Scientist: The target is the phosphocarrier protein HPr from Planctomycetaceae, or possibly one domain of it, and the binder is an antibody Fv.

The target sequence is: MQESVCRQNVTVKMKQGLHLRPISEIVRISRNYACDFKISNGSRSGNAKEIYDLLELKAMPETELVLEANGDDANKLIEEIVSFFESGYKKFEETIDPSD

The starting heavy and light chains are: VH: EVQLVESGGGLVQPGGSLRLSCAASGFTLSSYLMHWVRQAPGKGLEWVASIYASQNWKYYADSVKGRFTISADTSKNTAYLQMNSLRAEDTAVYYCARDDRKGYLQYWGQGTLVTVSS VL: DIQMTQSPSSLSASVGDRVTITCRASQSIYNDLAWYQQKPGKAPKLLIYSASTLQSGVPSRFSGSRSGTDFTLTISSLQPEDFATYYCQQYLSLPFTFGQGTKVEIK

In silico complex, binder last:
């Protein structure tokens, strides 16, 4: 079944931005789906199945990101990722102290 | 040529402090995720801490959280590991490593020995 | 955390033998698995990344494979310079975790 392109905006609520810990979970979720999945921060864009692509988005707190998935079950993937950005990310924040 | 050179190891008493340095050459340190990995004598490898200096993102193993601080000085192309409240179980050779942009570690220093003993 | 269980912990083999070392991940890590060789007094050296891709400069007698969460490092014909300890590492997520190592001794 050919799926349409699914596009959503999300906001980075992580206090330290889109850093390695939440990125690892996004990649894990994304790799359960066959569809293409891209995340963009303005002119920066990356394959959401690749850790370094997402690191290079350099997304700071409160940055609005564009999610774009194309292929089978793209809607399910986007829904799961939106849920992560809305609440699921919190499990991945408590380990980021001490400060510099 | 990519090189990593650790320094700053030595003998220290429990509760003491040391600062390790990892001088990098042949690449821009802030463009890579840099790691500290340690190996106790006769034991295996343990990831300790990581830094992505361009964003000042820092990560620690549970065993060292609150005691160790990773940092970088981009003008010196050098990463640091400040180790406080040292314990006997922190005794190890400490390696710095650069991942090859995917999380695996192609480049390693030769290590610096930290011994925590009375 | 993802645990990496490596076996055997040690083995003895003769020059020319086929040697197999296995590593099992406690959950799926896809192909985010690396193999390292470490000789006494030296830093680890990357042999294989992405489960099966041979690092440049590594002899072709080394190979890696994956079946689900089971990963295998094979040395097709053991050489005297292959005396070392071998480690697997997952790099899907932090904390990066290593197998406990396999010491290969030459008879």
């Amino acid at each position: 079944m050919q799926e349409s392109v699914c596009r959503q905006n999300v906001t980075v609520k992580m206090k330290q931005g889109l850093h390695l810990r939440p990125i690892s979970e996004i990649v894990r979720i994304s790799r359960n789906y066959a569809c293409d999945f891209k995340i963009s921060n303005g002119s920066r864009s990356g394959n959401a199945k690749e850790i370094y692509d997402l690191l290079e988005l350099k997304a700071m707190p409160e940055t609005e990101l564009v999610l774009e998935a194309n292929g089978d079950d793209a809607n399910k993937l986007i829904e799961e990722i939106v849920s992560f950005f809305e609440s699921g990310y919190k499990k991945f924040e408590e380990t980021i102290d001490p400060s510099d | 040529e990519v090189q990593l050179v650790e320094s700053g190891g030595g003998l220290v008493q429990p509760g003491g402090s040391l600062r390790l340095s990892c001088a990098a050459s042949g690449f821009t340190l802030s463009s890579y995720l840099m790691h500290w990995v340690r190996q106790a004598p006769g034991k295996g490898l343990e990831w300790v801490a990581s830094i992505y200096a361009s964003q000042n993102w820092k990560y620690y193993a549970d065993s060292v959280k609150g005691r160790f601080t990773i940092s970088a000085d981009t003008s010196k192309n050098t990463a640091y590991l400040q180790m406080n409240s040292l314990r006997a179980e922190d005794t190890a050779v400490y390696y710095c490593a650069r991942d090859d942009r995917k999380g695996y570690l192609q480049y390693w220093g030769q290590g610096t020995l930290v011994t925590v003993s009375s | 955390d993802i645990q990496m269980t490596q076996s055997p912990s040690s083995l003895s083999a003769s020059v020319g033998d086929r040697v197999t070392i296995t590593c099992r991940a406690s959950q799926s890590i896809y192909n985010d698995l690396a193999w390292y060789q470490q000789k006494p007094g030296k830093a680890p050296k990357l042999l294989i990344y992405s489960a099966s891709t041979l690092q440049s400069g590594v002899p072709s007698r080394f190979s890696g494979s994956r079946s689900g969460t089971d990963f295998t490092l094979t040395i097709s014909s053991l050489q005297p310079e292959d005396f070392a300890t071998y480690y697997c590492q997952q790099y899907l997520s932090l904390p990066f975790t290593f197998g406990q190592g396999t010491k290969v001794e030459i008879k």

What does the site look like?

Colleague: It spans helices and loops, with hydrophobic target residues such as L20, I51, Y52 and L55 among charged ones such as R21, R31, E56 and K58. Antibody numbering here is sequential along each chain. All structures and outcomes we discuss are computed, and no affinity is measured.

Scientist: True or false: W to K at heavy position 57 strengthens predicted binding.

Colleague: False; it is predicted to get far weaker. In CDR-H2, heavy W57 lies against target L18, H19 and L55 and hydrogen-bonds to the backbone of Q16. The lysine variant has no reliable placement on the target. A thin, charged chain is probably a poor replacement for that broad ring.

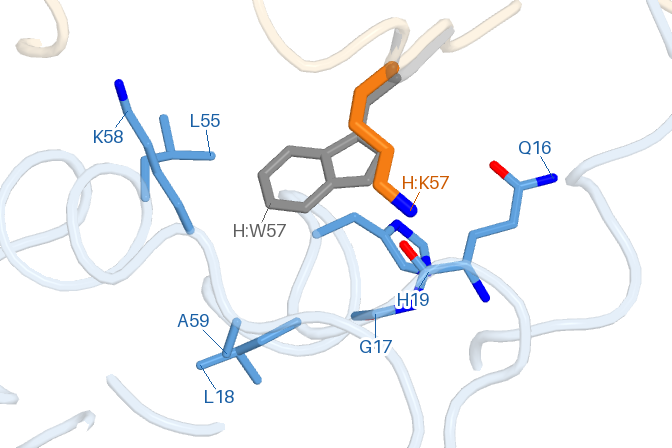
W to K at heavy 57, overlaid on the parent's pose near target Q16, L18, H19 and L55, with the old side chain gray, the new one orange and target residues blue. These views use one predicted model apiece and draw its polar contacts as dashes; the text counts only contacts that most of the models share.

Scientist: Does the variant with R to F at heavy position 101 lose predicted affinity?

Colleague: Yes, a large loss is predicted. Heavy R101, in CDR-H3, rests against target Y52. Phenylalanine could in principle stack on a tyrosine, but no dependable complex emerges, so arginine's charge or flexibility may matter.

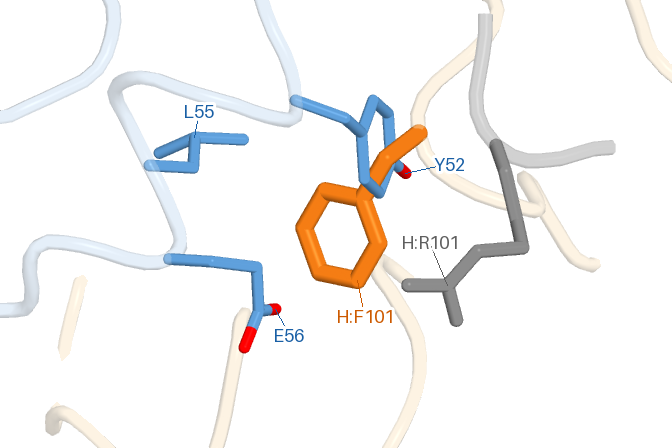
R to F at heavy 101, overlaid on the parent's pose near target Y52, L55 and E56.

Scientist: With Y to Q at heavy position 52, is modelled binding tighter or looser than for the parent sequence?

Colleague: Much looser, by prediction. Heavy Y52, in CDR-H2, touches target L55 and hydrogen-bonds to E56. Glutamine can hydrogen-bond too, yet its variant's binding mode is uncertain. I infer that the ring is important.

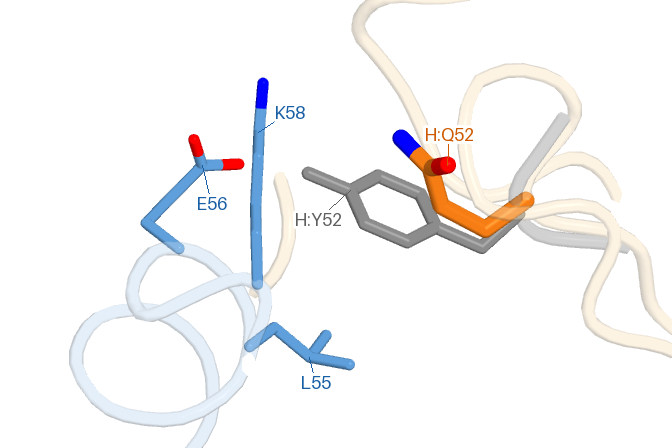
Y to Q at heavy 52, overlaid on the parent's pose near target L55, E56 and K58.

Scientist: Is Y to K at heavy position 52 expected to keep, gain or lose binding?

Colleague: It is expected to lose a great deal. Lysine might pair with target E56, but it also brings positive charge near target K58, and no convincing arrangement appears. Like glutamine, it lacks a flat face to cover target L55.

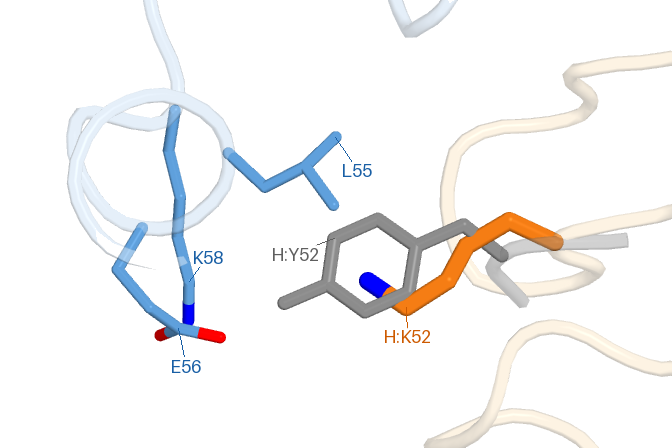
Y to K at heavy 52, with target L55, E56 and K58.

Scientist: Is weaker binding predicted for L to A at heavy position 33?

Colleague: Yes, far weaker binding is predicted. Heavy L33, in CDR-H1, hydrogen-bonds to target Y52 through its backbone, which alanine also has, so that contact doesn't explain why the variant docks unreliably. Leucine's bulk may support the surrounding loops.

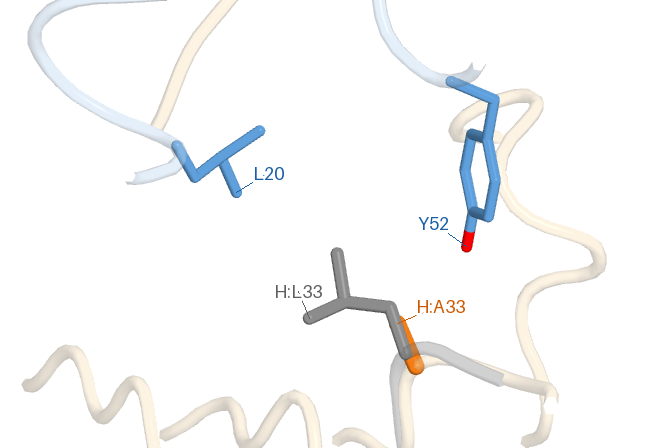
L to A at heavy 33, overlaid on the parent's pose near target L20 and Y52.

Scientist: True or false: Y to R at heavy position 59 improves predicted binding.

Colleague: False; it is predicted to fall sharply. Heavy Y59, in CDR-H2, lies along target H19, L20 and R21 and hydrogen-bonds to the L20 backbone. With arginine the pose is unresolved. Losing the ring and placing positive charge beside target R21 are both plausible causes.

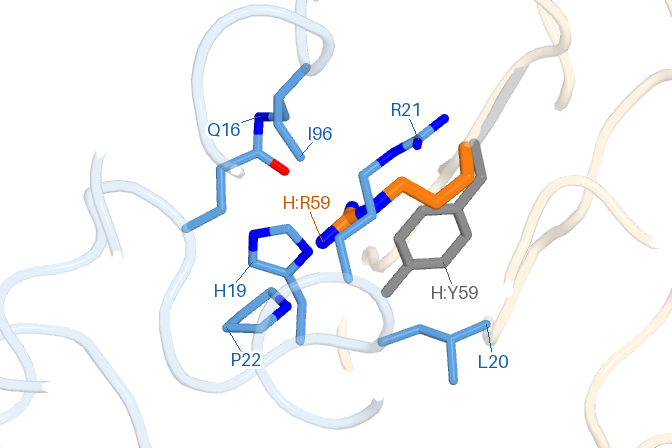
Y to R at heavy 59, overlaid on the parent's pose near target H19, L20 and R21.

Scientist: Does K to F at heavy position 102 cost computed affinity?

Colleague: Yes, predicted affinity drops, though less steeply than for the preceding variants. Heavy K102, in CDR-H3, forms a salt bridge with target E50. Phenylalanine cannot, which may be why it yields no trustworthy complex.

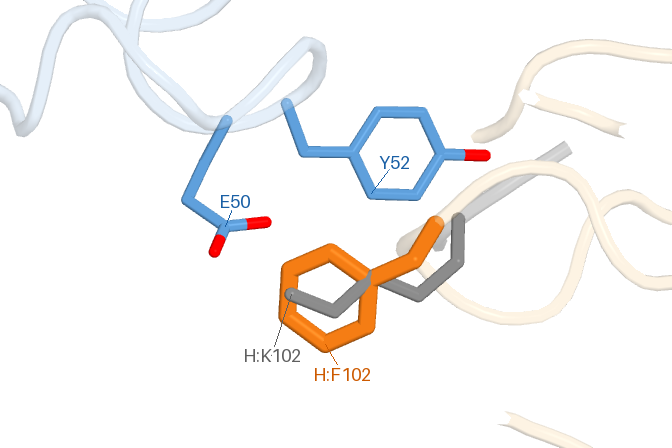
K to F at heavy 102, with target E50 and Y52.

Scientist: Is the variant with R to L at heavy position 101 predicted to bind more tightly or more loosely?

Colleague: More loosely in the prediction, though the loss is smaller than with phenylalanine. Arginine's contact with target Y52 again gives way to an uncertain pose. With acidic target E56 nearby, hydrophobic bulk alone seems insufficient.

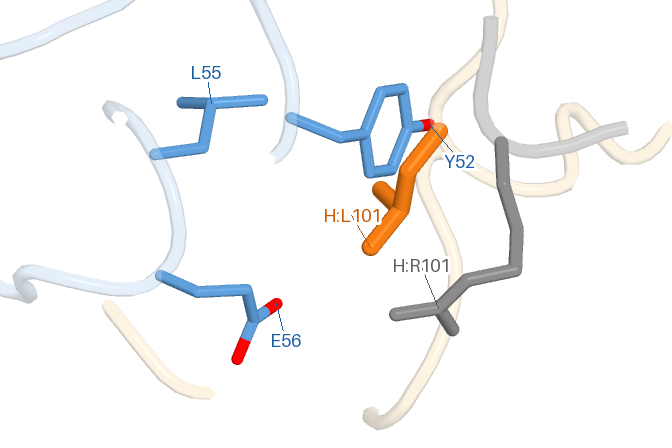
R to L at heavy 101, overlaid on the parent's pose near target Y52, L55 and E56.

Scientist: Is V in place of W at heavy position 57 expected to keep, gain or lose binding?

Colleague: A large loss is expected, and the variant has no well-defined fit. Valine is hydrophobic, but probably too short to span target L18, H19 and L55, and its side chain cannot hydrogen-bond to Q16.

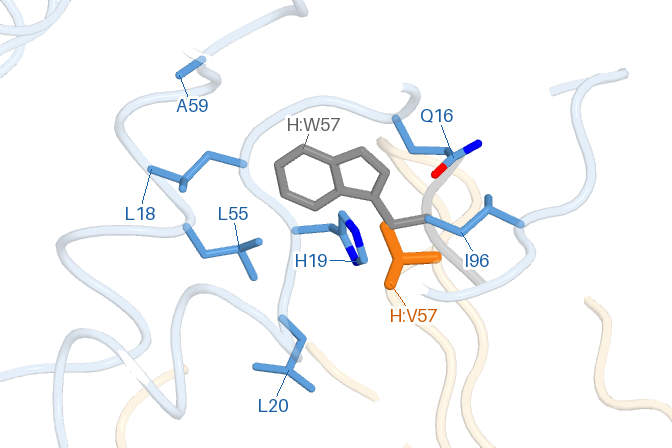
W to V at heavy 57, with target Q16, L18, H19 and L55.

Scientist: Is the variant with S to P at heavy position 54 predicted to bind less well?

Colleague: No, better binding is predicted, and this becomes the parent sequence. Serine and proline both only graze target K58 from CDR-H2, so the changes lie elsewhere. Heavy L33 gains contact with target L55, and heavy R101 forms a salt bridge with target E56. Meanwhile, heavy Y52 loses its hydrogen bond to E56, and light Y30 leaves target R31. Proline restricts the backbone, so it may hold the loop in a favorable shape.

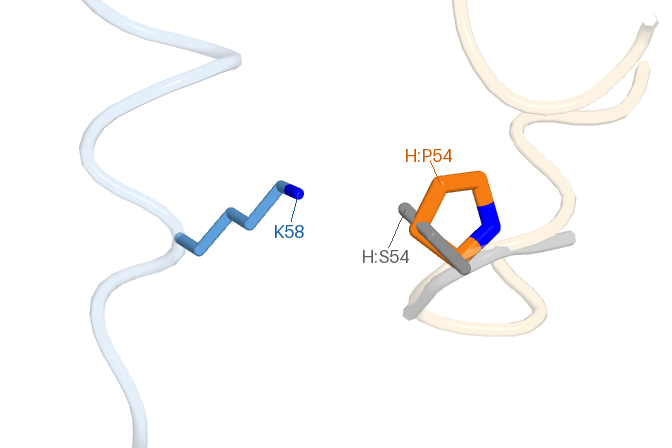
S to P at heavy 54, with target K58.

Scientist: True or false: W to Y at heavy position 57 strengthens predicted binding.

Colleague: False; it is predicted to weaken, so tryptophan stays. Tyrosine keeps the contacts with target L18, H19 and L55, adds L20, and hydrogen-bonds to the backbone of L18 instead of Q16. Heavy Y52 regains its bond to target E56, but hydrogen bonds from heavy Y59 to target H19 and from the light L94 backbone to target R21 disappear. A smaller ring seems to do part of tryptophan's job while disturbing its neighbors.

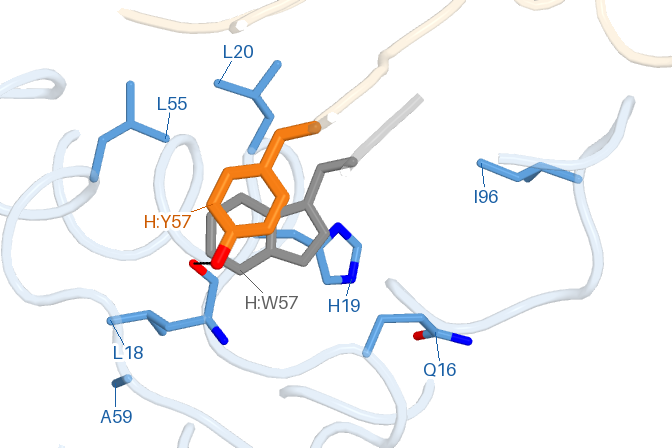
W to Y at heavy 57, with target Q16, L18, H19, L20 and L55.

Scientist: Does the variant with P to K at heavy position 54 lose predicted affinity?

Colleague: Yes, the computed loss is large. Proline's slight contact with target K58 is replaced by no credible docking at all. Lysine removes the backbone restraint and, unlike serine, could also repel K58.

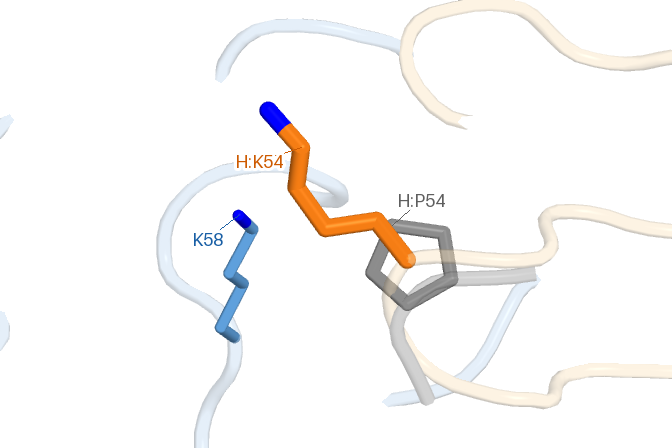
P to K at heavy 54, overlaid on the parent's pose near target K58.

Scientist: Is predicted binding tighter or looser with Y to F at light position 30?

Colleague: Tighter, as modelled, and the substitution is carried forward. In the parent sequence, light Y30 of CDR-L1 lies against target R28 and hydrogen-bonds to N32. Phenylalanine gives up that bond but touches both R28 and R31, while the light L92 backbone gains a hydrogen bond to target S24. Without the hydroxyl, the ring may settle better against the arginine side chains.

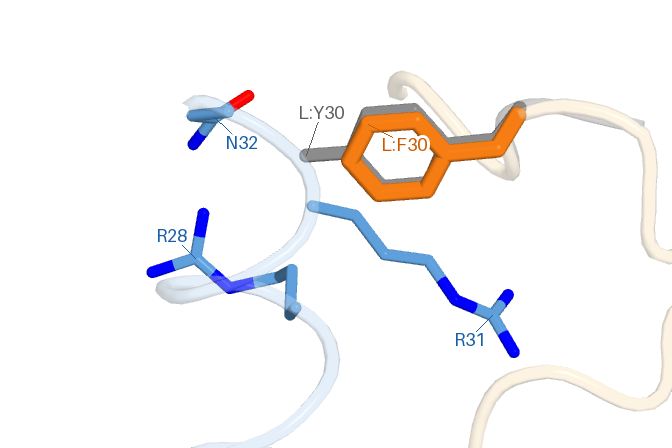
Y to F at light 30, with target R28, R31 and N32.

Scientist: Is G to L at heavy position 103 expected to keep, gain or lose binding?

Colleague: It is expected to gain, and it joins the parent sequence. Glycine, in CDR-H3, makes no consistent contact, whereas leucine reaches target I51 and Y52. Heavy Y52 also picks up contact with target K58. The leucine probably buries hydrophobic surface that glycine leaves uncovered.

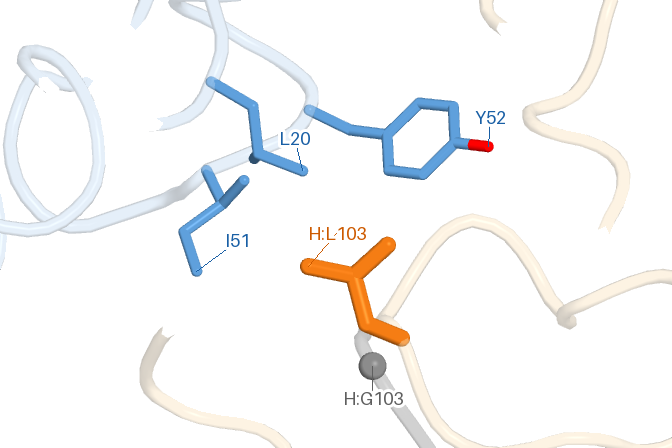
G to L at heavy 103, with target L20, I51 and Y52.

Scientist: Is weaker binding predicted for F to L at light position 30?

Colleague: No, comparable binding is predicted, and the parent sequence keeps phenylalanine. Leucine holds on to target R28 but not R31. Elsewhere, heavy K58 gains a salt bridge with target D100, and heavy Y52 loses contact with target K58. These changes may offset each other, and a ring does not appear essential here.

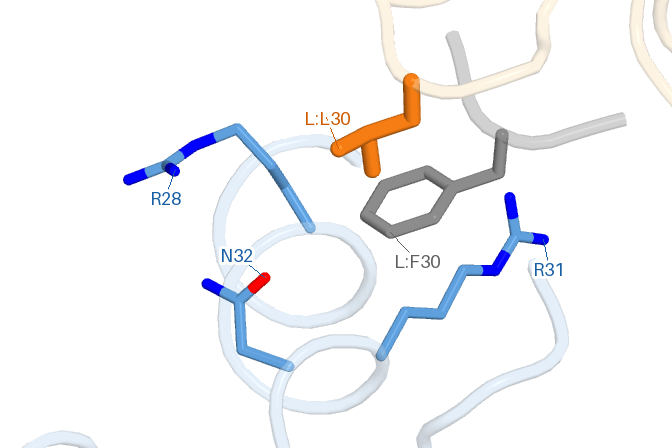
F to L at light 30, with target R28, R31 and N32.

Scientist: Which design is best overall?

Colleague: The one combining S to P at heavy 54, G to L at heavy 103 and Y to F at light 30. It is predicted to bind far better than the start, with a confidently modelled interface.

Its sequence is: VH: EVQLVESGGGLVQPGGSLRLSCAASGFTLSSYLMHWVRQAPGKGLEWVASIYAPQNWKYYADSVKGRFTISADTSKNTAYLQMNSLRAEDTAVYYCARDDRKLYLQYWGQGTLVTVSS VL: DIQMTQSPSSLSASVGDRVTITCRASQSIFNDLAWYQQKPGKAPKLLIYSASTLQSGVPSRFSGSRSGTDFTLTISSLQPEDFATYYCQQYLSLPFTFGQGTKVEIK

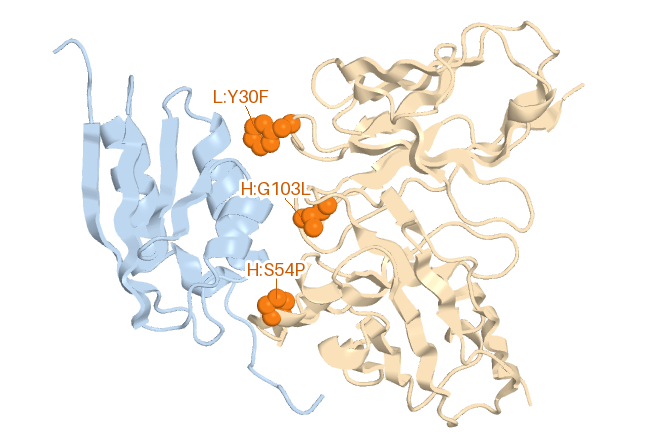
The final complex, with the target pale blue, the binder pale orange and side chains that differ from the start as orange spheres.

Scientist: So what does this target want from a binder?

Colleague: The predictions favor aromatic side chains in CDR-H2: heavy W57 over target L18, H19 and L55, heavy Y59 along target H19 to R21, and heavy Y52 on target L55. Proline suits heavy 54. Around target Y52, they favor leucines at heavy 33 and 103 and arginine at heavy 101, which also pairs with target E56. Heavy D99 hydrogen-bonds to that tyrosine, and light D32 pairs with target R31, though neither is varied here. Lysine is preferred to phenylalanine at heavy 102, even though its salt bridge is absent from the final model. Light 30 suits a nonpolar side chain, phenylalanine or leucine, against target R28.

The predictions argue against shrinking heavy 33 or 57, replacing the CDR-H2 rings with polar chains, adding positive charge at heavy 52, 54, 57 or 59, and trading the positive charges at heavy 101 and 102 for hydrophobic groups.